Side-chain replacements in a minibinder against a Cyprininae Ig-like protein

The target was an Ig-like domain-containing protein from Cyprininae, the carp subfamily. Its site spanned several strands and adjoining loops, with a mixture of charged, polar and hydrophobic side chains.

Target sequence: FYAIKPVFNSLLSSSAGVFSFSELSFTVEPKDVAASHGERVILDCQAQGESPVGVRWRKNGLQLHESGRLRVLSNGSLCISSSAQSDEGFYQCLAQNRYGAVLSQRSRLTISSRILTKTCTTSPKPKEK

Starting minibinder, 63 residues: EKLYGPYEKDDTIYNFEFDKNLKLLKARVVRWDDPPQIPLDPQDPEVQKIFKIFLEEYKKENQ

The two are predicted to dock like this:
Amino acid sequence: FYAIKPVFNSLLSSSAGVFSFSELSFTVEPKDVAASHGERVILDCQAQGESPVGVRWRKNGLQLHESGRLRVLSNGSLCISSSAQSDEGFYQCLAQNRYGAVLSQRSRLTISSRILTKTCTTSPKPKEK
Amino acid sequence: EKLYGPYEKDDTIYNFEFDKNLKLLKARVVRWDDPPQIPLDPQDPEVQKIFKIFLEEYKKENQ
């Protein structure tokens, strides 16, 4: 427990450009996903900030709407119940509260027809990492 | 007392902070292609132009 933070506060903080500590931020951002046609896909997104925090999704910059196949879960993640080739693209989630909006990094969803390229390629990439 | 509102145009999102007299106090921008948020000068004429457009929508929602 440190009450000494006044020095640290003045160093960090009080200058212009610093927003409230309750400012919106992501705790989980979506990652790239590869899936086979027909698989259920979940793209993760979780944000924190002053409630209420709403989450919505875009694909290739266009807003997604919920449907029987596309649902935004209570934690903010996007569920695609039966993925199709048309679901390929770049996804982002936007989190919003009364103070503003923040945008996640892009997540690439690839729907694989998978087998064709593996039989044609010589070998897996030995040194990708 | 501070008021807030995001404004989204094309590939750009503005995060405005303003007062009850509708005077712009702070602004930030983020782009769909370039996620890092960038602070904007609230006195910049281009920022003020976009803020006025945002205010037109804000006033409609608050009537």

All structures and binding effects described here were computed by a predictive model, and none was measured at the bench. Each candidate was made from, and compared with, the best design up to that point, called the parent sequence. The starting binder had no reliable placement on the target.

K26V/R31T was predicted to leave binding about the same. These replacements exchanged positive side chains in the binder's third strand for beta-branched ones, which generally suit strands, but the placement stayed uncertain and neither was kept.

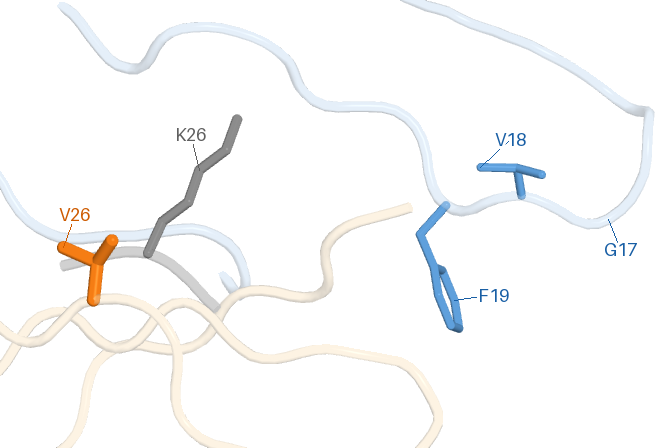
K26V is shown with target Gly17, Val18 and Phe19, with the old side chain gray, the new one orange and target residues blue. Here and below, any dashes link polar atoms that lie close in one sampled model; the text counts only contacts that most of the models share.

I53K was predicted to be harmless, though no improvement. Putting a charge at this hydrophobic position in the binder's helix left the docking unresolved, and Ile53 stayed.

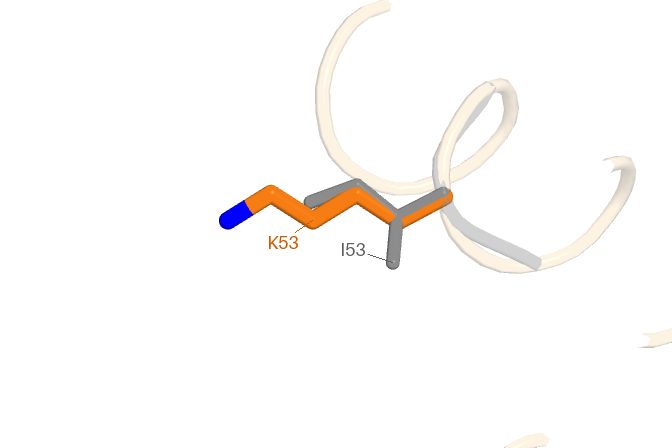
I53K is shown with the old binder overlaid on the new pose and no target residue near enough to draw.

E8K/W32I was predicted to weaken binding. It reversed a charge in the binder's first strand and removed a large aromatic ring from a loop. Without a trustworthy pose, the loss could not be traced to contacts, and the pair was dropped.

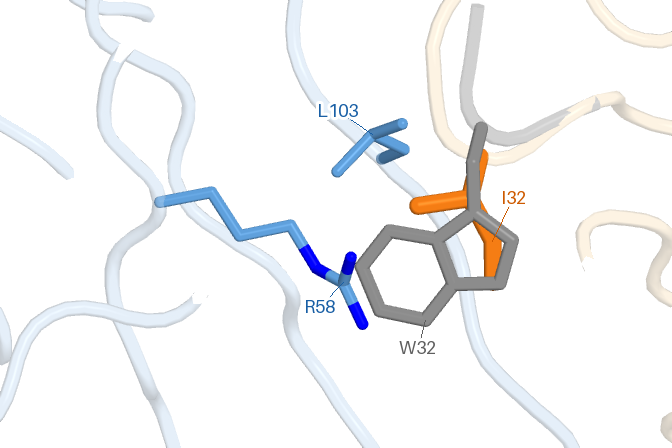
W32I is shown with target Arg58 and Leu103, the old binder overlaid on the new pose.

Y4P/R28K was predicted to be harmful and was set aside. Proline lacks the backbone amide hydrogen used in strand pairing and may have disturbed the binder's first strand, but its effect was not separated from the milder third-strand replacement. The placement remained doubtful.

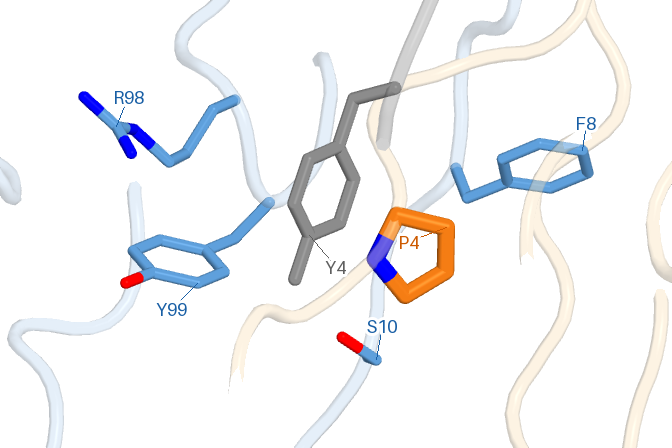
Y4P is shown with target Phe8, Ser10, Arg98 and Tyr99.

For E8K/D10E, predicted binding was essentially unchanged, so the parent sequence stood. The first-strand charge reversal came this time with a longer acid in a binder loop. The contrast with E8K/W32I hinted that losing Trp32 had been costly, although neither candidate docked convincingly.

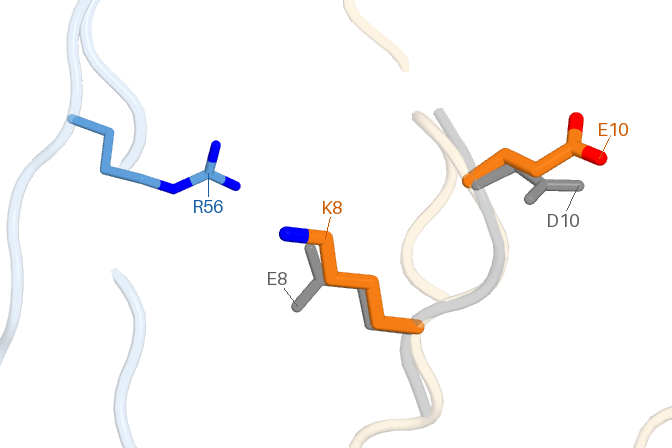
E8K/D10E is shown with target Arg56, the old binder overlaid on the new pose.

E8D/E17D was predicted to diminish binding and was not retained. Both acids, in the binder's first and second strands, kept their charge but became shorter. Aspartate's lesser reach or poorer fit to strands may have mattered, but there were no dependable contacts to check.

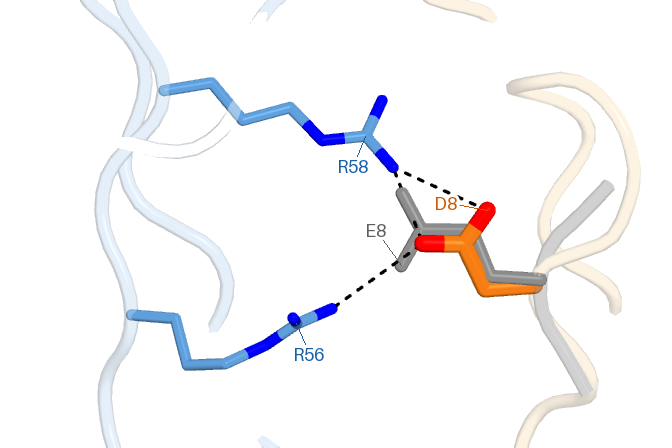
E8D is shown with target Arg56 and Arg58.

V30A/D34N was predicted to strengthen binding greatly and became the parent sequence. The binder now had a well-defined pose, in which third-strand Ala30 only grazed target Leu103 and loop residue Asn34 made no lasting contact. So little contact did not explain the gain. A smaller side chain or the loss of a negative charge may have helped the neighboring loop settle, but neither replacement was tried alone.

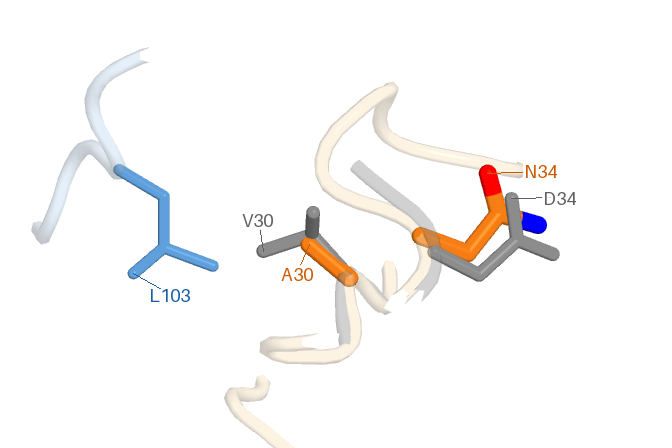
V30A/D34N is shown with target Leu103, the old binder overlaid on the new pose.

L3V was predicted to weaken binding. Neither leucine nor the shorter valine held a consistent target contact from this position in the binder's first strand, so the cause was unclear, though the pose moved. Leu3 was retained.

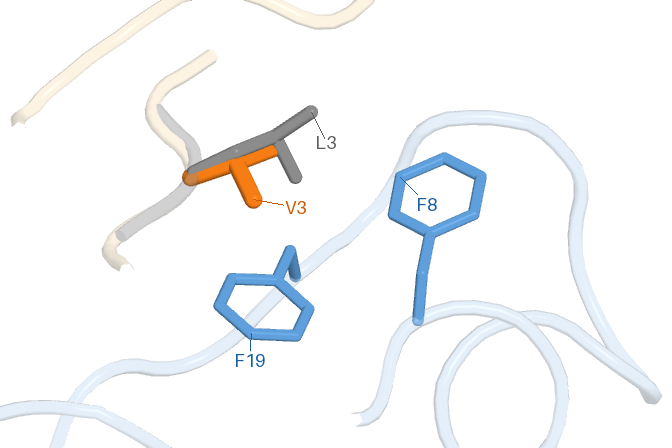
L3V is shown with target Phe8 and Phe19, the old binder overlaid on the new pose.

P6I/Y58N was predicted to be harmful and was discarded. In the binder's first strand, Pro6 had rested against target Arg98, Tyr99, Gly100 and Ala101, whereas Ile6 met only Gly100 and Ala101 in an altered pose. In the binder's helix, Tyr58 had made no stable contact, and Asn58 merely brushed target Phe1 through Ile4. Reduced packing at position 6 was a plausible cause, although losing the helix's aromatic ring could also have contributed.

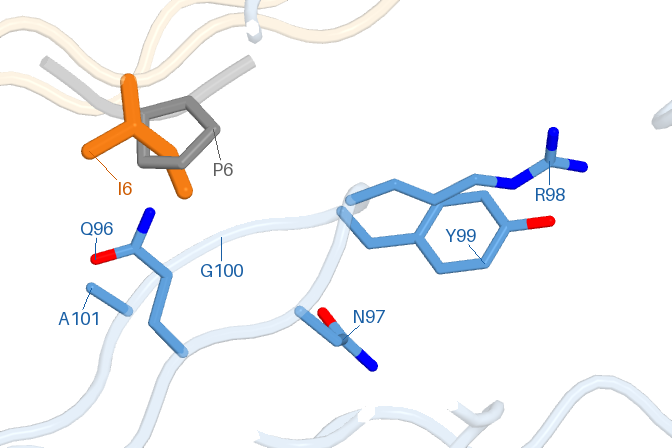
P6I is shown with the target stretch from Gln96 to Ala101.

E1Q was predicted to boost binding and was carried forward. It removed a negative charge at the binder's amino terminus, and the pose changed. Neither glutamate nor glutamine engaged the target steadily, so direct contacts did not account for the benefit.

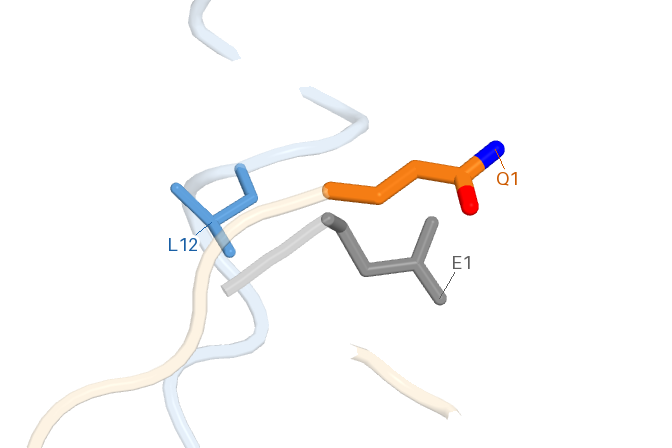
E1Q is shown with target Leu12.

Y4W/R31I was predicted to diminish binding sharply. Binder Tyr4 had lain against target Tyr99, and binder Arg31 had skimmed target Leu103, but the candidate could no longer be placed reliably. The bulkier tryptophan may have crowded the first strand's contact, or the third strand may have tolerated isoleucine poorly. Neither replacement was kept.

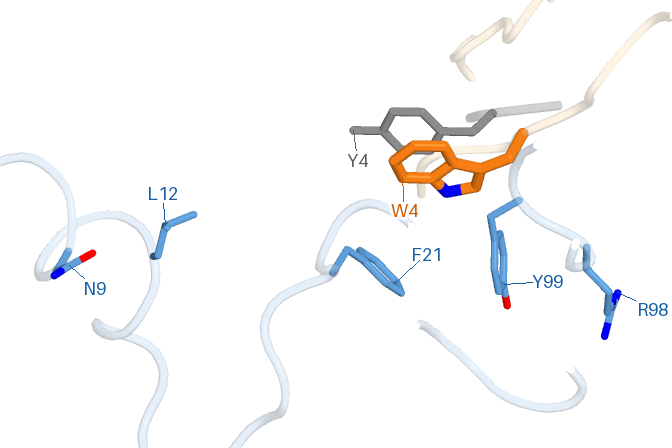
Y4W is shown with target Asn9, Leu12, Phe21, Arg98 and Tyr99.

L3F/E8M was predicted to be very harmful and was rejected. Binder Leu3 now lay against target Phe8 in the parent sequence, a contact Phe3 did not keep. Binder Glu8 had touched target Ile4 and formed salt bridges with Arg56 and Arg58, whereas neutral Met8 simply leaned on target Leu94.

As the pose moved, binder Trp32 left target Arg58, Leu94 and Leu103 for Gly61 and Arg106, and binder Ile13 picked up target Ala101. The charge pairing had probably helped hold the binder in register, but either replacement could have driven the loss.

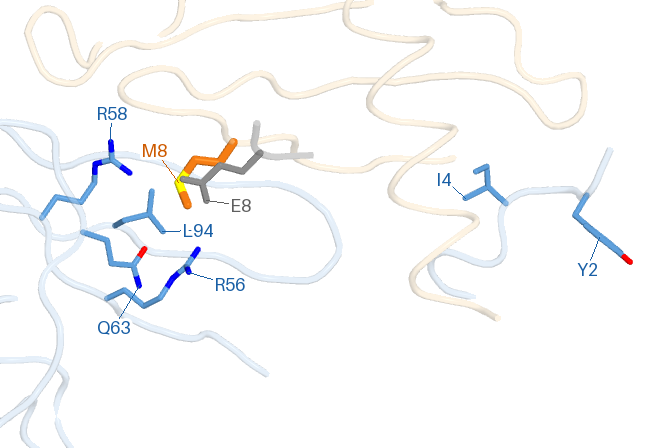
E8M is shown with target Tyr2, Ile4, Arg56, Arg58, Gln63 and Leu94.

L3V, made this time on the parent sequence carrying Gln1, was predicted to weaken binding severely. Valine lost leucine's packing against target Phe8. Binder Asp10 also lost its backbone hydrogen bond to target Arg58, and a new hydrogen bond from binder Gln37 to the backbone of target Ala101 evidently did not compensate. Leucine's reach may explain the larger penalty here, though not the earlier one, when it had no steady contact. Leu3 again stayed.

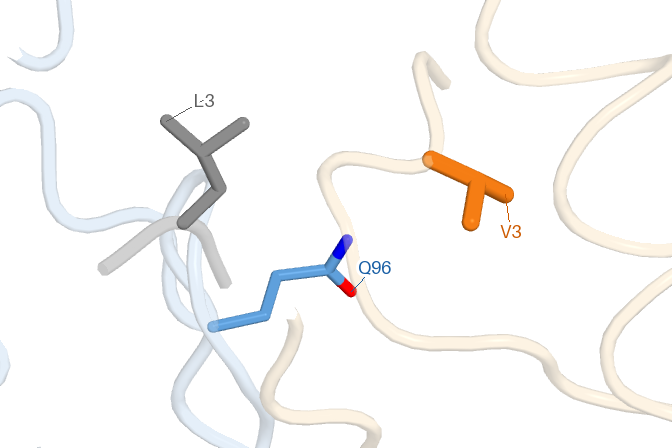
L3V is shown with target Gln96, the old binder overlaid on the new pose.

N15K was predicted to be highly harmful. From the binder's second strand, Asn15 had hydrogen-bonded to the backbone of target Ala101, and with lysine the docking became uncertain. A long, charged side chain probably could not reproduce the short amide's geometry, and Asn15 was kept.

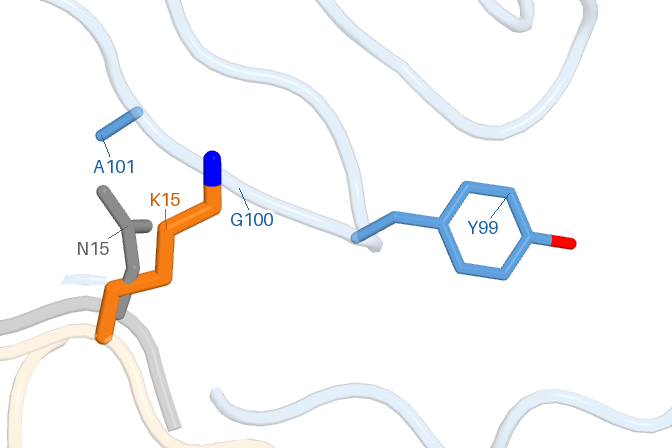
N15K is shown with target Tyr99, Gly100 and Ala101, the candidate overlaid on the earlier pose.

Y4S/L22Y was predicted to be helpful and became the parent sequence. Where binder Tyr4 had packed against target Tyr99, the small Ser4 hydrogen-bonded to that residue's backbone in an adjusted pose. Binder loop position 22 had no persistent target contact as either leucine or tyrosine. The new bond was an attractive explanation, consistent with the losses in candidates carrying proline or tryptophan at position 4, but none of those replacements was tried alone.

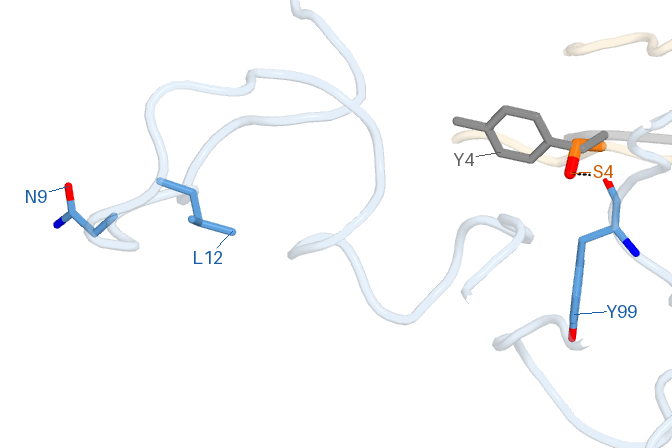
Y4S is shown with target Asn9, Leu12 and Tyr99.

P6Q was predicted to diminish binding greatly and was not adopted. Binder Pro6 had nestled against target Gln96 and Gly100, while glutamine left no dependable pose. Together with the isoleucine candidate, this suggested that proline's compact ring or constrained backbone suited this part of the target.

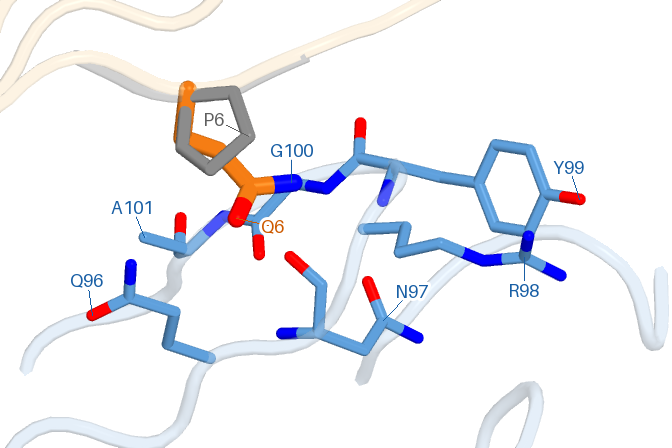
P6Q is shown with target Gln96 through Ala101, the candidate overlaid on the earlier pose.

The best design overall carried E1Q/Y4S/L22Y/V30A/D34N. It had a confidently modelled interface and was predicted to bind far better than the starting binder.

Final sequence: QKLSGPYEKDDTIYNFEFDKNYKLLKARVARWDNPPQIPLDPQDPEVQKIFKIFLEEYKKENQ

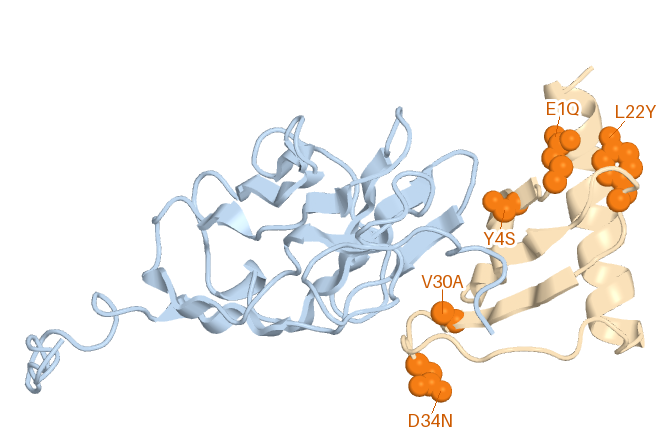
The whole final complex is shown with the target pale blue, the binder pale orange and side chains that differ from the start as orange spheres.

The predictions favored a binder that presented acids to the target's arginines and nonpolar surfaces to its leucines. Binder Glu8 formed salt bridges with target Arg56 and Arg58, and Arg58 also took a salt bridge from binder Asp11 and a backbone hydrogen bond from binder Asp10. Binder Ile13 and Trp32 covered target Leu94 and Leu103, with the broad tryptophan also lying against Arg58 and Gln92 and bonding to Gln92 through its backbone. Binder Pro35 rested on target Leu103 and Gln105.

Along the target's stretch from Gln96 to Ala101, the models favored compact or neutral polar side chains. Binder Pro6 supplied close packing, while binder Ser4 hydrogen-bonded to the target backbone at Tyr99, as binder Asn15 and Gln37 did at Ala101. Binder Asp11, Ile13, Pro35 and Gln37 were never replaced, so their roles rested on modelled contacts alone.

The predictions also favored keeping binder Gln1, Leu3 and the Ala30 and Asn34 pair, although these lay outside the main final contacts. They argued most directly against valine at binder position 3, glutamine at 6 and lysine at 15. Less certainly, because the replacements came in pairs, they argued against tryptophan or proline at 4, isoleucine at 6, a shorter or uncharged side chain at 8, and giving up the aromatic ring at 32.